# Fitting a Nanobody to a Charged Helical Face of IcaR

How does a small protein hold on to a surface crowded with charges of both signs? The target is IcaR, the bacterial repressor of the icaADBC biofilm operon, and the binder is a nanobody (VHH) of 121 residues.

The target sequence: MRISKDPEVRRREIIDTAMKVFSQNGYEATSMTDIAKEINVVPGLCYRYFKSKQELYNTAVLIYAKECSAPIIEILNKEGLQLQDYLNLIGDKFIETDGKEQYHDFFHKSGNEMLHKQLEVEIIKLILPYVEKLLDNLNKQNVIHIDDIKYTSAFILYGQMPIINDNTLSSKQKREKIIKIMTKLMI

The starting binder sequence: EVQLVESGGGLVQAGGFLRLSCELRGSTSSNYGIAWFRQAPGKEREFVAGMGAETIYAEFVKGRFTISRDNAKSTVYLQMSSLKPEDTAIYFCAREKYFSSGVLMEMYAYWGRGTQVTVSS

Computed backbone of the complex, before any changes:
Amino acid sequence: MRISKDPEVRRREIIDTAMKVFSQNGYEATSMTDIAKEINVVPGLCYRYFKSKQELYNTAVLIYAKECSAPIIEILNKEGLQLQDYLNLIGDKFIETDGKEQYHDFFHKSGNEMLHKQLEVEIIKLILPYVEKLLDNLNKQNVIHIDDIKYTSAFILYGQMPIINDNTLSSKQKREKIIKIMTKLMI
Amino acid sequence: EVQLVESGGGLVQAGGFLRLSCELRGSTSSNYGIAWFRQAPGKEREFVAGMGAETIYAEFVKGRFTISRDNAKSTVYLQMSSLKPEDTAIYFCAREKYFSSGVLMEMYAYWGRGTQVTVSS
């Protein structure tokens, strides 16, 4: 019988530990050896799963993007709702988390802007098809008026990021500004 | 305030079945990562199963245990089959604040008090 953990559990442990150590010590200051030490394994074991710190981070960001996007996608997939119901459900989710996800402080540290943008892009990629489907359905029902579903959907998702990232705004102010702009785009 | 209440533990013979329940109180959100951990006497608490965007099982329970959730009842389950004496432990459910799940104990903000599972030979 092998003493080692299941490969899937070990792989996830390396990812989770890496993000913990990145958050504590900073991305640039953390090595693969530091991550291995935290789990009490030899560095060679971590390298069997990930060739580099960047590959490890790239994998972690995809997992976290899926986790951040899943609740929103669930709302977007609901049927039989009116436009205002979708806006309320998504807005309530945003307020509940205070507009933050796990590792918010890490992604918003000075020097981590590129890392943060990588996460944002991955989240938007996952959500975009569902926004397109929802807006297309509402457009066909004449609830909204959009000439170009594909590009309007992208504009709404990417365009809100400056508001989401404005630290001078409360979560309530962010929600209000985003909804106001989105509504104007759909008339 | 989030509160987790485990139930369904007990004494069972080897090869038997149990279903553990974890009722989540104090939150209306279905957007959370949830996991089961266990702690045998004299041992450290260890990951058993978790679910969020991914579902992950520890190797020692793979094929025997199933984690699931019923959002209408705000309840998470651990269906345990083919139980072995080495499964004897206190089982804890734990919740992440976000829909993030993982295998590290420190990722979980909220913990139940645990429910005892005892598997006899």

Both chains are numbered sequentially, so the binder's numbers do not follow an antibody scheme. The target site is mostly helical. Acidic residues (Glu8, Glu13, Asp16, Glu67, Glu74, Asp92, Glu96) lie among basic ones (Arg12, Lys20, Lys66, Lys93), with small nonpolar patches at Val9 and at Ala70 and Pro71. A loop carrying Lys100, Glu101, Gln102 and Tyr103 forms one edge. A binder must therefore match charges, satisfy polar groups and still find something to bury.

Structures and outcomes alike come from computation on modelled interfaces; no experiment has tested them. Each variant below is compared with the best design so far.

## L104I, in CDR3

Problem: Leu104 of the binder becomes isoleucine, an isomer of the same size. Does the exchange matter?

Solution: Yes; L104I is inferior by the score, and the starting design remains the best design so far. Leu104 rests against the target's Asp16 and Thr17, whereas Ile104 has no confidently modelled placement. Size and polarity hardly change, so the side chain's different branching may be what matters.

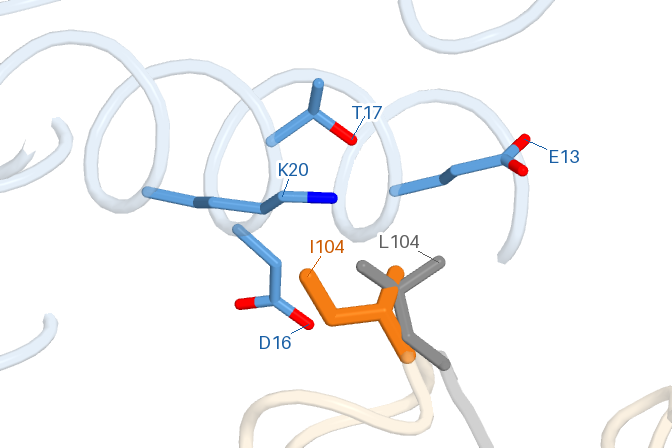
Close-up of L104I, with the old side chain in gray, the new one in orange and the target's Glu13, Asp16, Thr17 and Lys20 in blue. Throughout, dashed lines are the polar contacts of just the one model drawn; some don't hold up in repeat predictions, and the text doesn't count them.

## S101M, in CDR3

Problem: Ser101 becomes methionine, trading a small polar side chain for a long nonpolar one. How does the variant rank?

Solution: It ranks better and becomes the best design so far, so Met101 is carried forward. The backbone of residue 101 keeps its hydrogen bond to the target's Glu67 and adds one to Arg12. Elsewhere, Asn71 gains a hydrogen bond to Glu74, and Phe99 trades Ala70 for Thr97. Asn31 loses Pro71, and Ser100 loses its bond to Glu67. No contact is listed for the methionine side chain itself, so its direct contribution stays unclear.

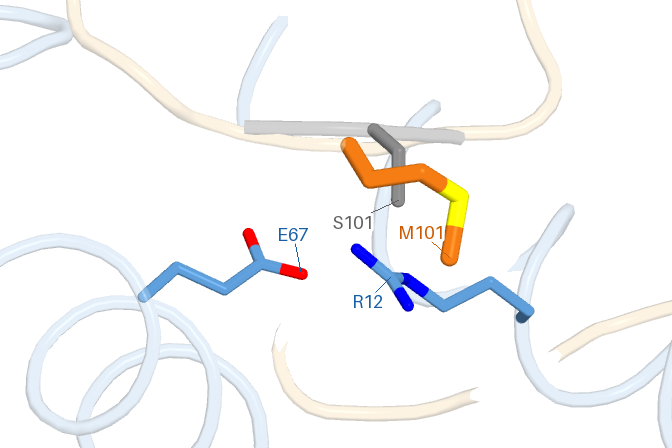
Close-up of S101M with the target's Arg12 and Glu67.

## S29V, in CDR1

Problem: Ser29 becomes valine, similar in size but without the hydroxyl. Can the site do without that group?

Solution: Apparently not: the variant ranks far lower, and the best design so far is unchanged. Ser29 hydrogen-bonds to the target's Lys93, while Val29 has no reliable modelled position. Valine's side chain cannot form a hydrogen bond, which probably contributes to the loss.

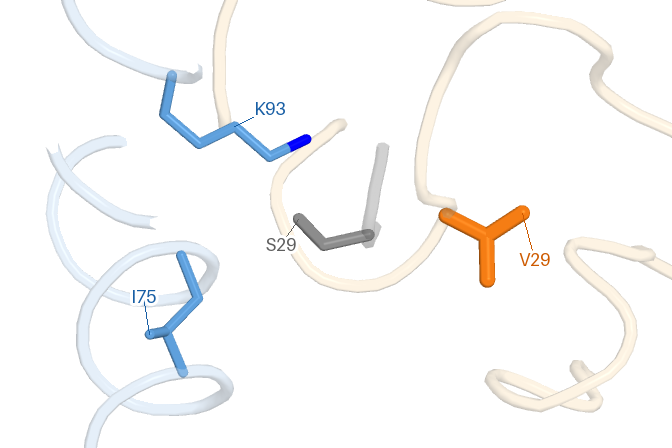
Close-up of S29V, the variant laid onto the earlier design's pose, with the target's Ile75 and Lys93.

## Y98H, in CDR3

Problem: Tyr98 becomes histidine, which is also aromatic but smaller. Is any ring enough?

Solution: Not this one; by the model, the variant is much less likely to bind, and Tyr98 stays. The tyrosine lies against the target's Lys100, Glu101 and Gln102. For His98 the model offers no trustworthy placement. A plausible reason is that the smaller ring covers less of this loop.

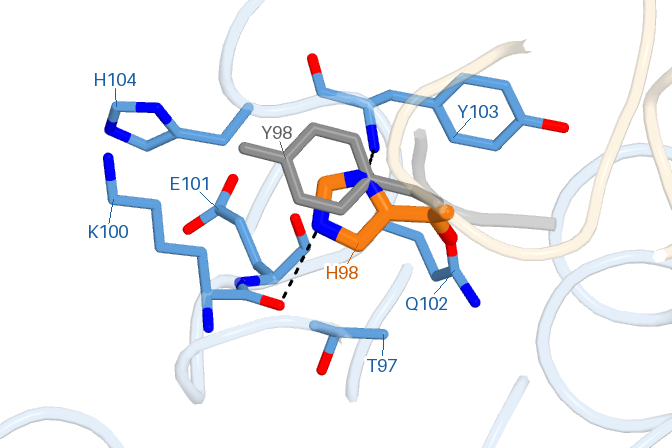
Close-up of Y98H with the target's Thr97, Lys100, Glu101, Gln102, Tyr103 and His104.

## G52R/V103A, in CDR2 and CDR3

Problem: Gly52 becomes arginine while Val103 becomes alanine. One side chain grows and the other shrinks; what is the net effect?

Solution: The double variant is far inferior by the score and is not carried forward. Gly52 only grazes the target's Glu67. Val103 lies against Arg12 and Glu13, and its backbone hydrogen-bonds to Asp16. Neither new residue is placed with confidence. The two substitutions arrive together, so this result alone cannot say which one does the harm.

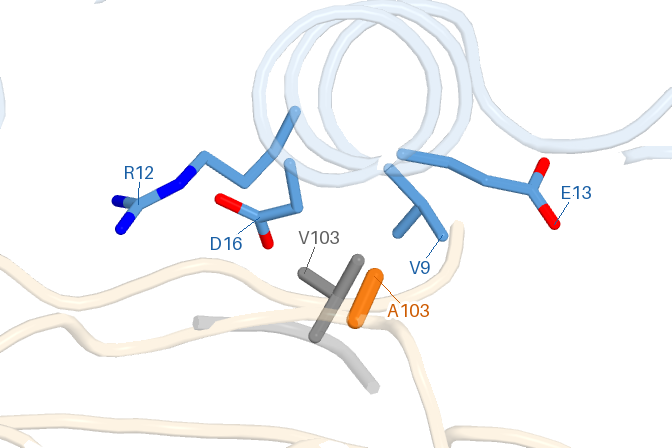
Close-up of V103A with the target's Val9, Arg12, Glu13 and Asp16.

## G52R, in CDR2

Problem: Now Gly52 becomes arginine alone, with Val103 kept. Could a positive charge near the target's Glu67 help?

Solution: The variant still ranks far worse, and glycine is retained. G52R is thus enough by itself to cause a large predicted loss, although V103A remains unjudged. Arg52 has no confident modelled position, so no salt bridge to Glu67 can be claimed. The likely difficulty is bulk where glycine has no side chain at all.

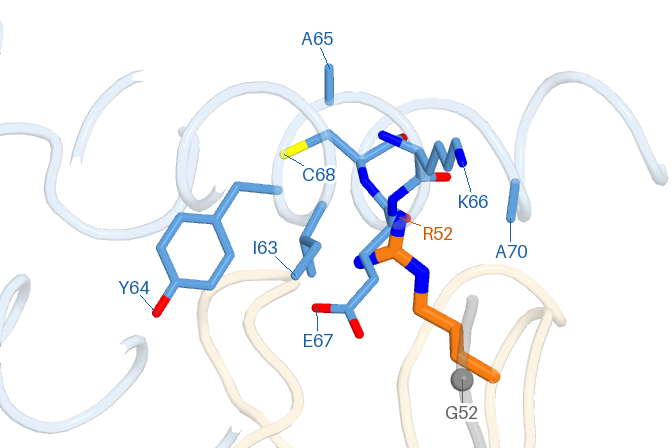
Close-up of G52R, the variant laid onto the earlier design's pose, with the target's Ile63, Tyr64, Ala65, Lys66, Glu67, Cys68 and Ala70.

## E106D, in CDR3

Problem: Glu106 becomes aspartate, keeping the negative charge on a shorter side chain. Does the length matter?

Solution: It seems to, since the modelled interaction gets much stronger. E106D joins S101M in the best design so far. Both acids form a salt bridge with the target's Lys20, so that contact alone does not explain the gain. In CDR1, Ser29 now hydrogen-bonds to Glu96 through both backbone and side chain, which may account for part of it.

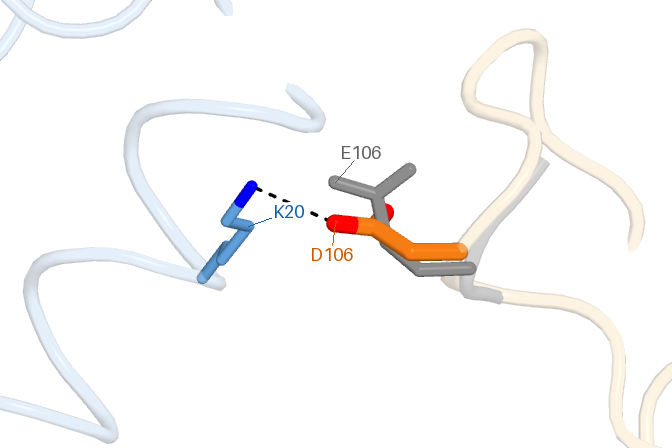
Close-up of E106D with the target's Lys20.

## Y32S, in CDR1

Problem: Tyr32 becomes serine, removing an aromatic ring. Can other contacts make up for it?

Solution: They do not: the variant ranks far lower, and Tyr32 stays. The tyrosine covers the target's Ala70, Pro71 and Glu74; Ser32 keeps no steady contact. Asn31 moves against Glu74 and Glu54 pairs with Arg12, but Ser29 loses both bonds to Glu96 and Arg69 loses its salt bridge to Glu74. Serine is probably too small to cover the nonpolar patch.

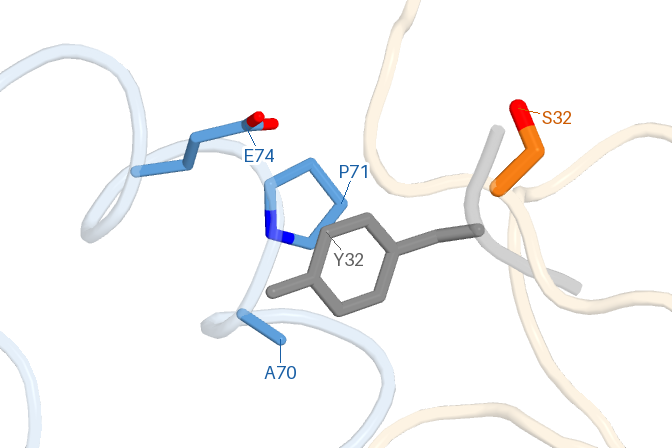
Close-up of Y32S with the target's Ala70, Pro71 and Glu74.

## D106T, in CDR3

Problem: Asp106 becomes threonine, close in size but uncharged. Is the charge needed?

Solution: The prediction suggests so, because the variant is far less likely to bind, by the model. Asp106 remains. Its salt bridge with the target's Lys20 has no counterpart in the variant, where Thr106 is not confidently placed. An uncharged side chain cannot pair with lysine in that way, a likely cause of the drop.

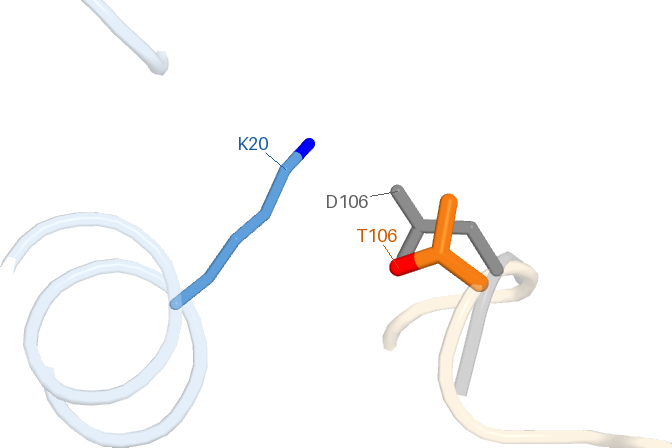
Close-up of D106T with the target's Lys20.

## T28L, in CDR1

Problem: Thr28 becomes leucine, larger and nonpolar. Is there room for a greasy side chain here?

Solution: The variant is far inferior by the score, and threonine is kept. Thr28 hydrogen-bonds to the target's Glu96 through its backbone, a bond that leucine could in principle also make. Leu28, however, has no dependable modelled position. A nonpolar side chain may simply suit this acidic neighbourhood poorly.

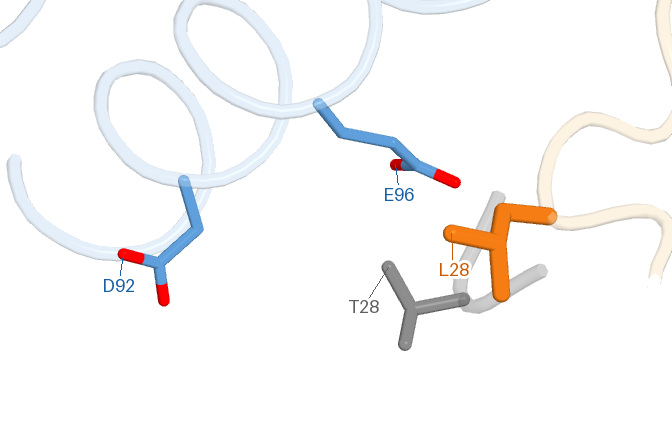
Close-up of T28L with the target's Asp92 and Glu96.

## S100I, in CDR3

Problem: Ser100 becomes isoleucine, giving up a hydroxyl for nonpolar bulk. Is more contact worth the exchange?

Solution: Not here: the modelled interaction gets much weaker, and Ser100 stays. The serine's hydrogen bond to the target's Gln102 disappears, while Ile100 settles against Tyr64, Glu67 and Cys68. Around it, the binder's Glu96 and Tyr98 both lose Gln102, and Phe99 loses the target's Glu96. The bulkier side chain probably disturbs its neighbours more than its own contacts repay.

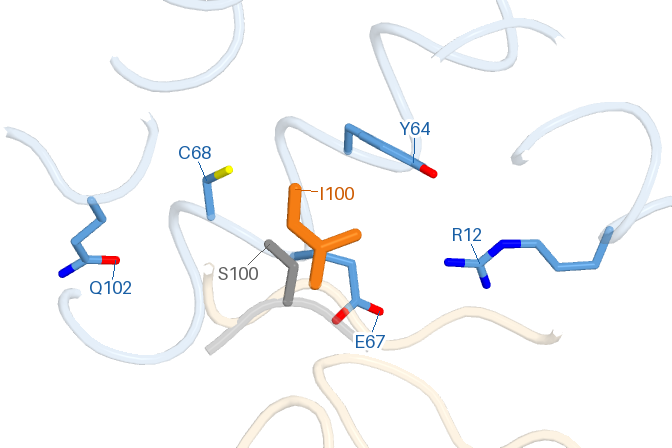
Close-up of S100I with the target's Arg12, Tyr64, Glu67, Cys68 and Gln102.

## L104V, in CDR3

Problem: Leu104 becomes valine, also nonpolar but smaller. Does position 104 tolerate it?

Solution: No; the variant ranks far worse, and leucine is retained. Val104 still meets the target's Asp16 but exchanges Thr17 for Glu13. Lys62 gains a salt bridge to Asp6, while the backbone of Ser29 loses its bond to Glu96. Smaller size may contribute, yet L104I also ranks worse at equal size, so leucine's particular shape seems to count.

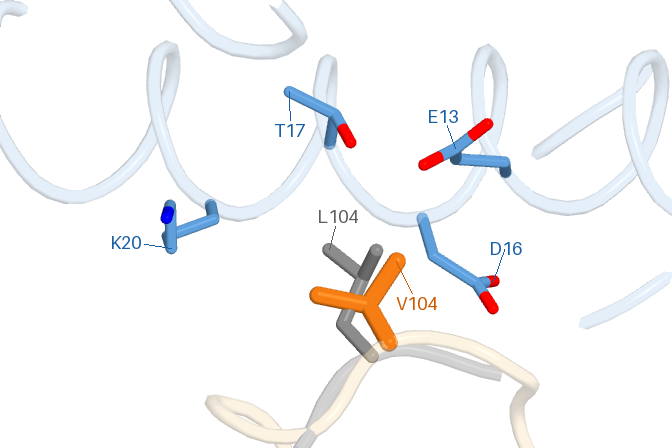
Close-up of L104V with the target's Glu13, Asp16, Thr17 and Lys20.

## G102Q, in CDR3

Problem: Gly102 becomes glutamine, placing a long polar side chain in the loop. Can it find a partner?

Solution: None can be identified, and the variant ranks far lower; Gly102 stays. The glycine has only marginal contact with the target's Arg12 and Asp16, and Gln102 of the binder lacks a confident placement. Added bulk at a close approach is the likeliest problem.

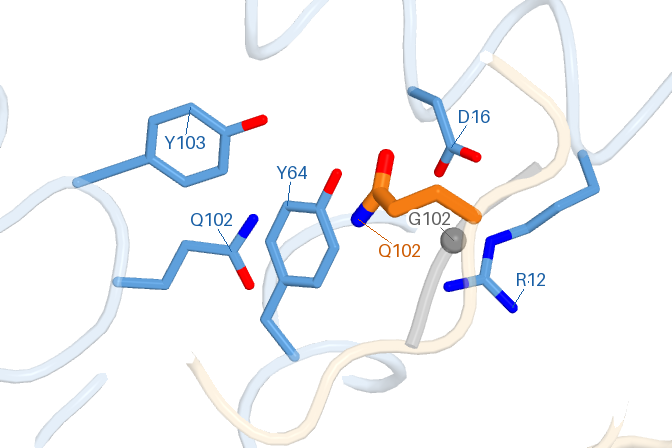
Close-up of G102Q with the target's Arg12, Asp16, Tyr64, Gln102 and Tyr103.

## G52S, in CDR2

Problem: Gly52 becomes serine, a far smaller addition than arginine. Is a modest polar group acceptable?

Solution: It is not, by the score: the variant is far inferior, and glycine stays. This happens even though Ser52 hydrogen-bonds to the target's Glu67 and Glu54 pairs with Arg12. The backbone of Met101 loses its own bond to Glu67. That loss may matter, but the contacts do not fully explain so large a drop.

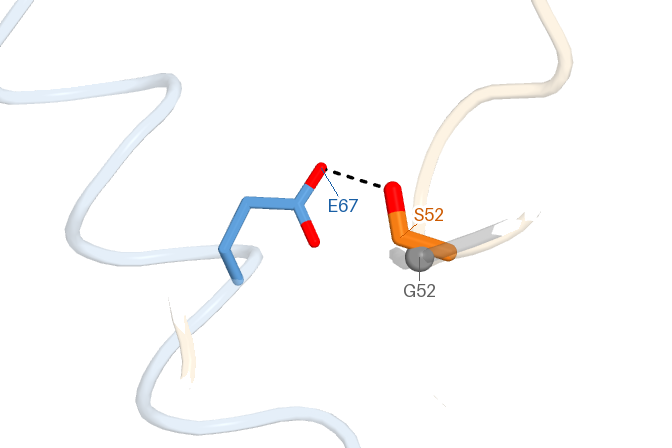
Close-up of G52S with the target's Glu67.

## E54S/I56L, in CDR2

Problem: Glu54 becomes serine and Ile56 becomes leucine. One substitution removes a charge, the other reshapes a nonpolar side chain; how does the pair fare?

Solution: The pair is superior by the score, and both substitutions are carried forward. Glu54 gives up a salt bridge with the target's Lys66, leaving Ser54 in slight contact with Glu67. Residue 56 extends its reach from Arg12 alone to Glu8, Val9 and Arg12. Thr28 also meets Asp92 and Lys62 pairs with Asp6, though Ser29 loses both bonds to Glu96. The broader nonpolar contact may help, but the pair was not separated, so neither substitution earns the credit alone.

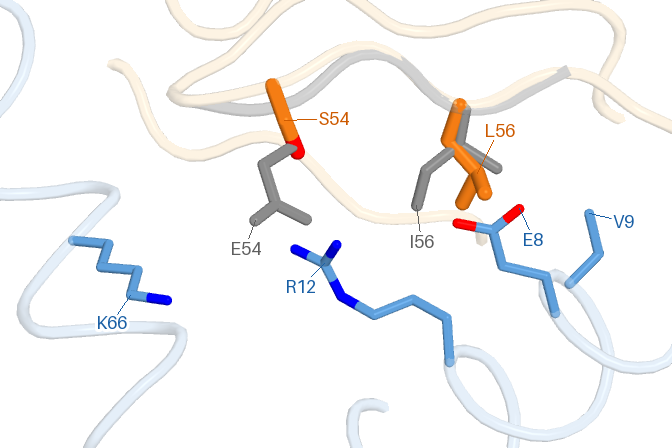
Close-up of I56L/E54S with the target's Glu8, Val9, Arg12 and Lys66.

## The best design overall

The best design carries S101M/E106D/E54S/I56L and ranks far better than the start, with a confidently modelled interface.

The final binder sequence: EVQLVESGGGLVQAGGFLRLSCELRGSTSSNYGIAWFRQAPGKEREFVAGMGASTLYAEFVKGRFTISRDNAKSTVYLQMSSLKPEDTAIYFCAREKYFSMGVLMDMYAYWGRGTQVTVSS

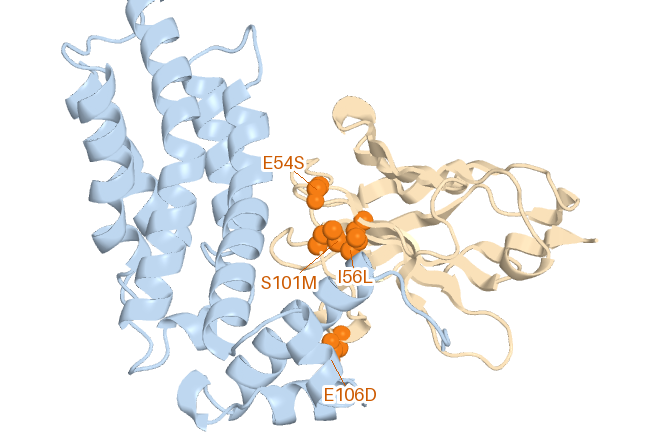
The whole final complex, with the target in pale blue, the binder in pale orange and the side chains that differ from the start as orange spheres.

## What this target wants from a binder

The predictions favor an acid at position 106 to pair with the target's Lys20, with aspartate ahead of glutamate and uncharged threonine far behind. They favor tyrosine at 32, over Ala70, Pro71 and Glu74, and at 98, along the loop from Lys100 to Gln102. Leucine suits 104 beside Asp16 and Thr17; neither isoleucine nor valine replaces it well.

Small polar residues are favored at 28, 29 and 100, where the nonpolar replacements tried all rank far lower. Methionine beats serine at 101, though its side chain's role is unclear. Serine at 54 with leucine at 56 is favored only as a pair.

Basic residues also face acidic ones in the final model: Arg95 meets the target's Glu96, Arg69 meets Glu74, and Lys62 meets Asp6 and Glu8. These matches look sensible, but no substitution tests them.

What to avoid, on these predictions, is any side chain tried in place of Gly52 or Gly102, even one that gains a hydrogen bond. It also seems unwise to trade a hydroxyl for nonpolar bulk beside this charged surface without checking what the neighbouring residues lose.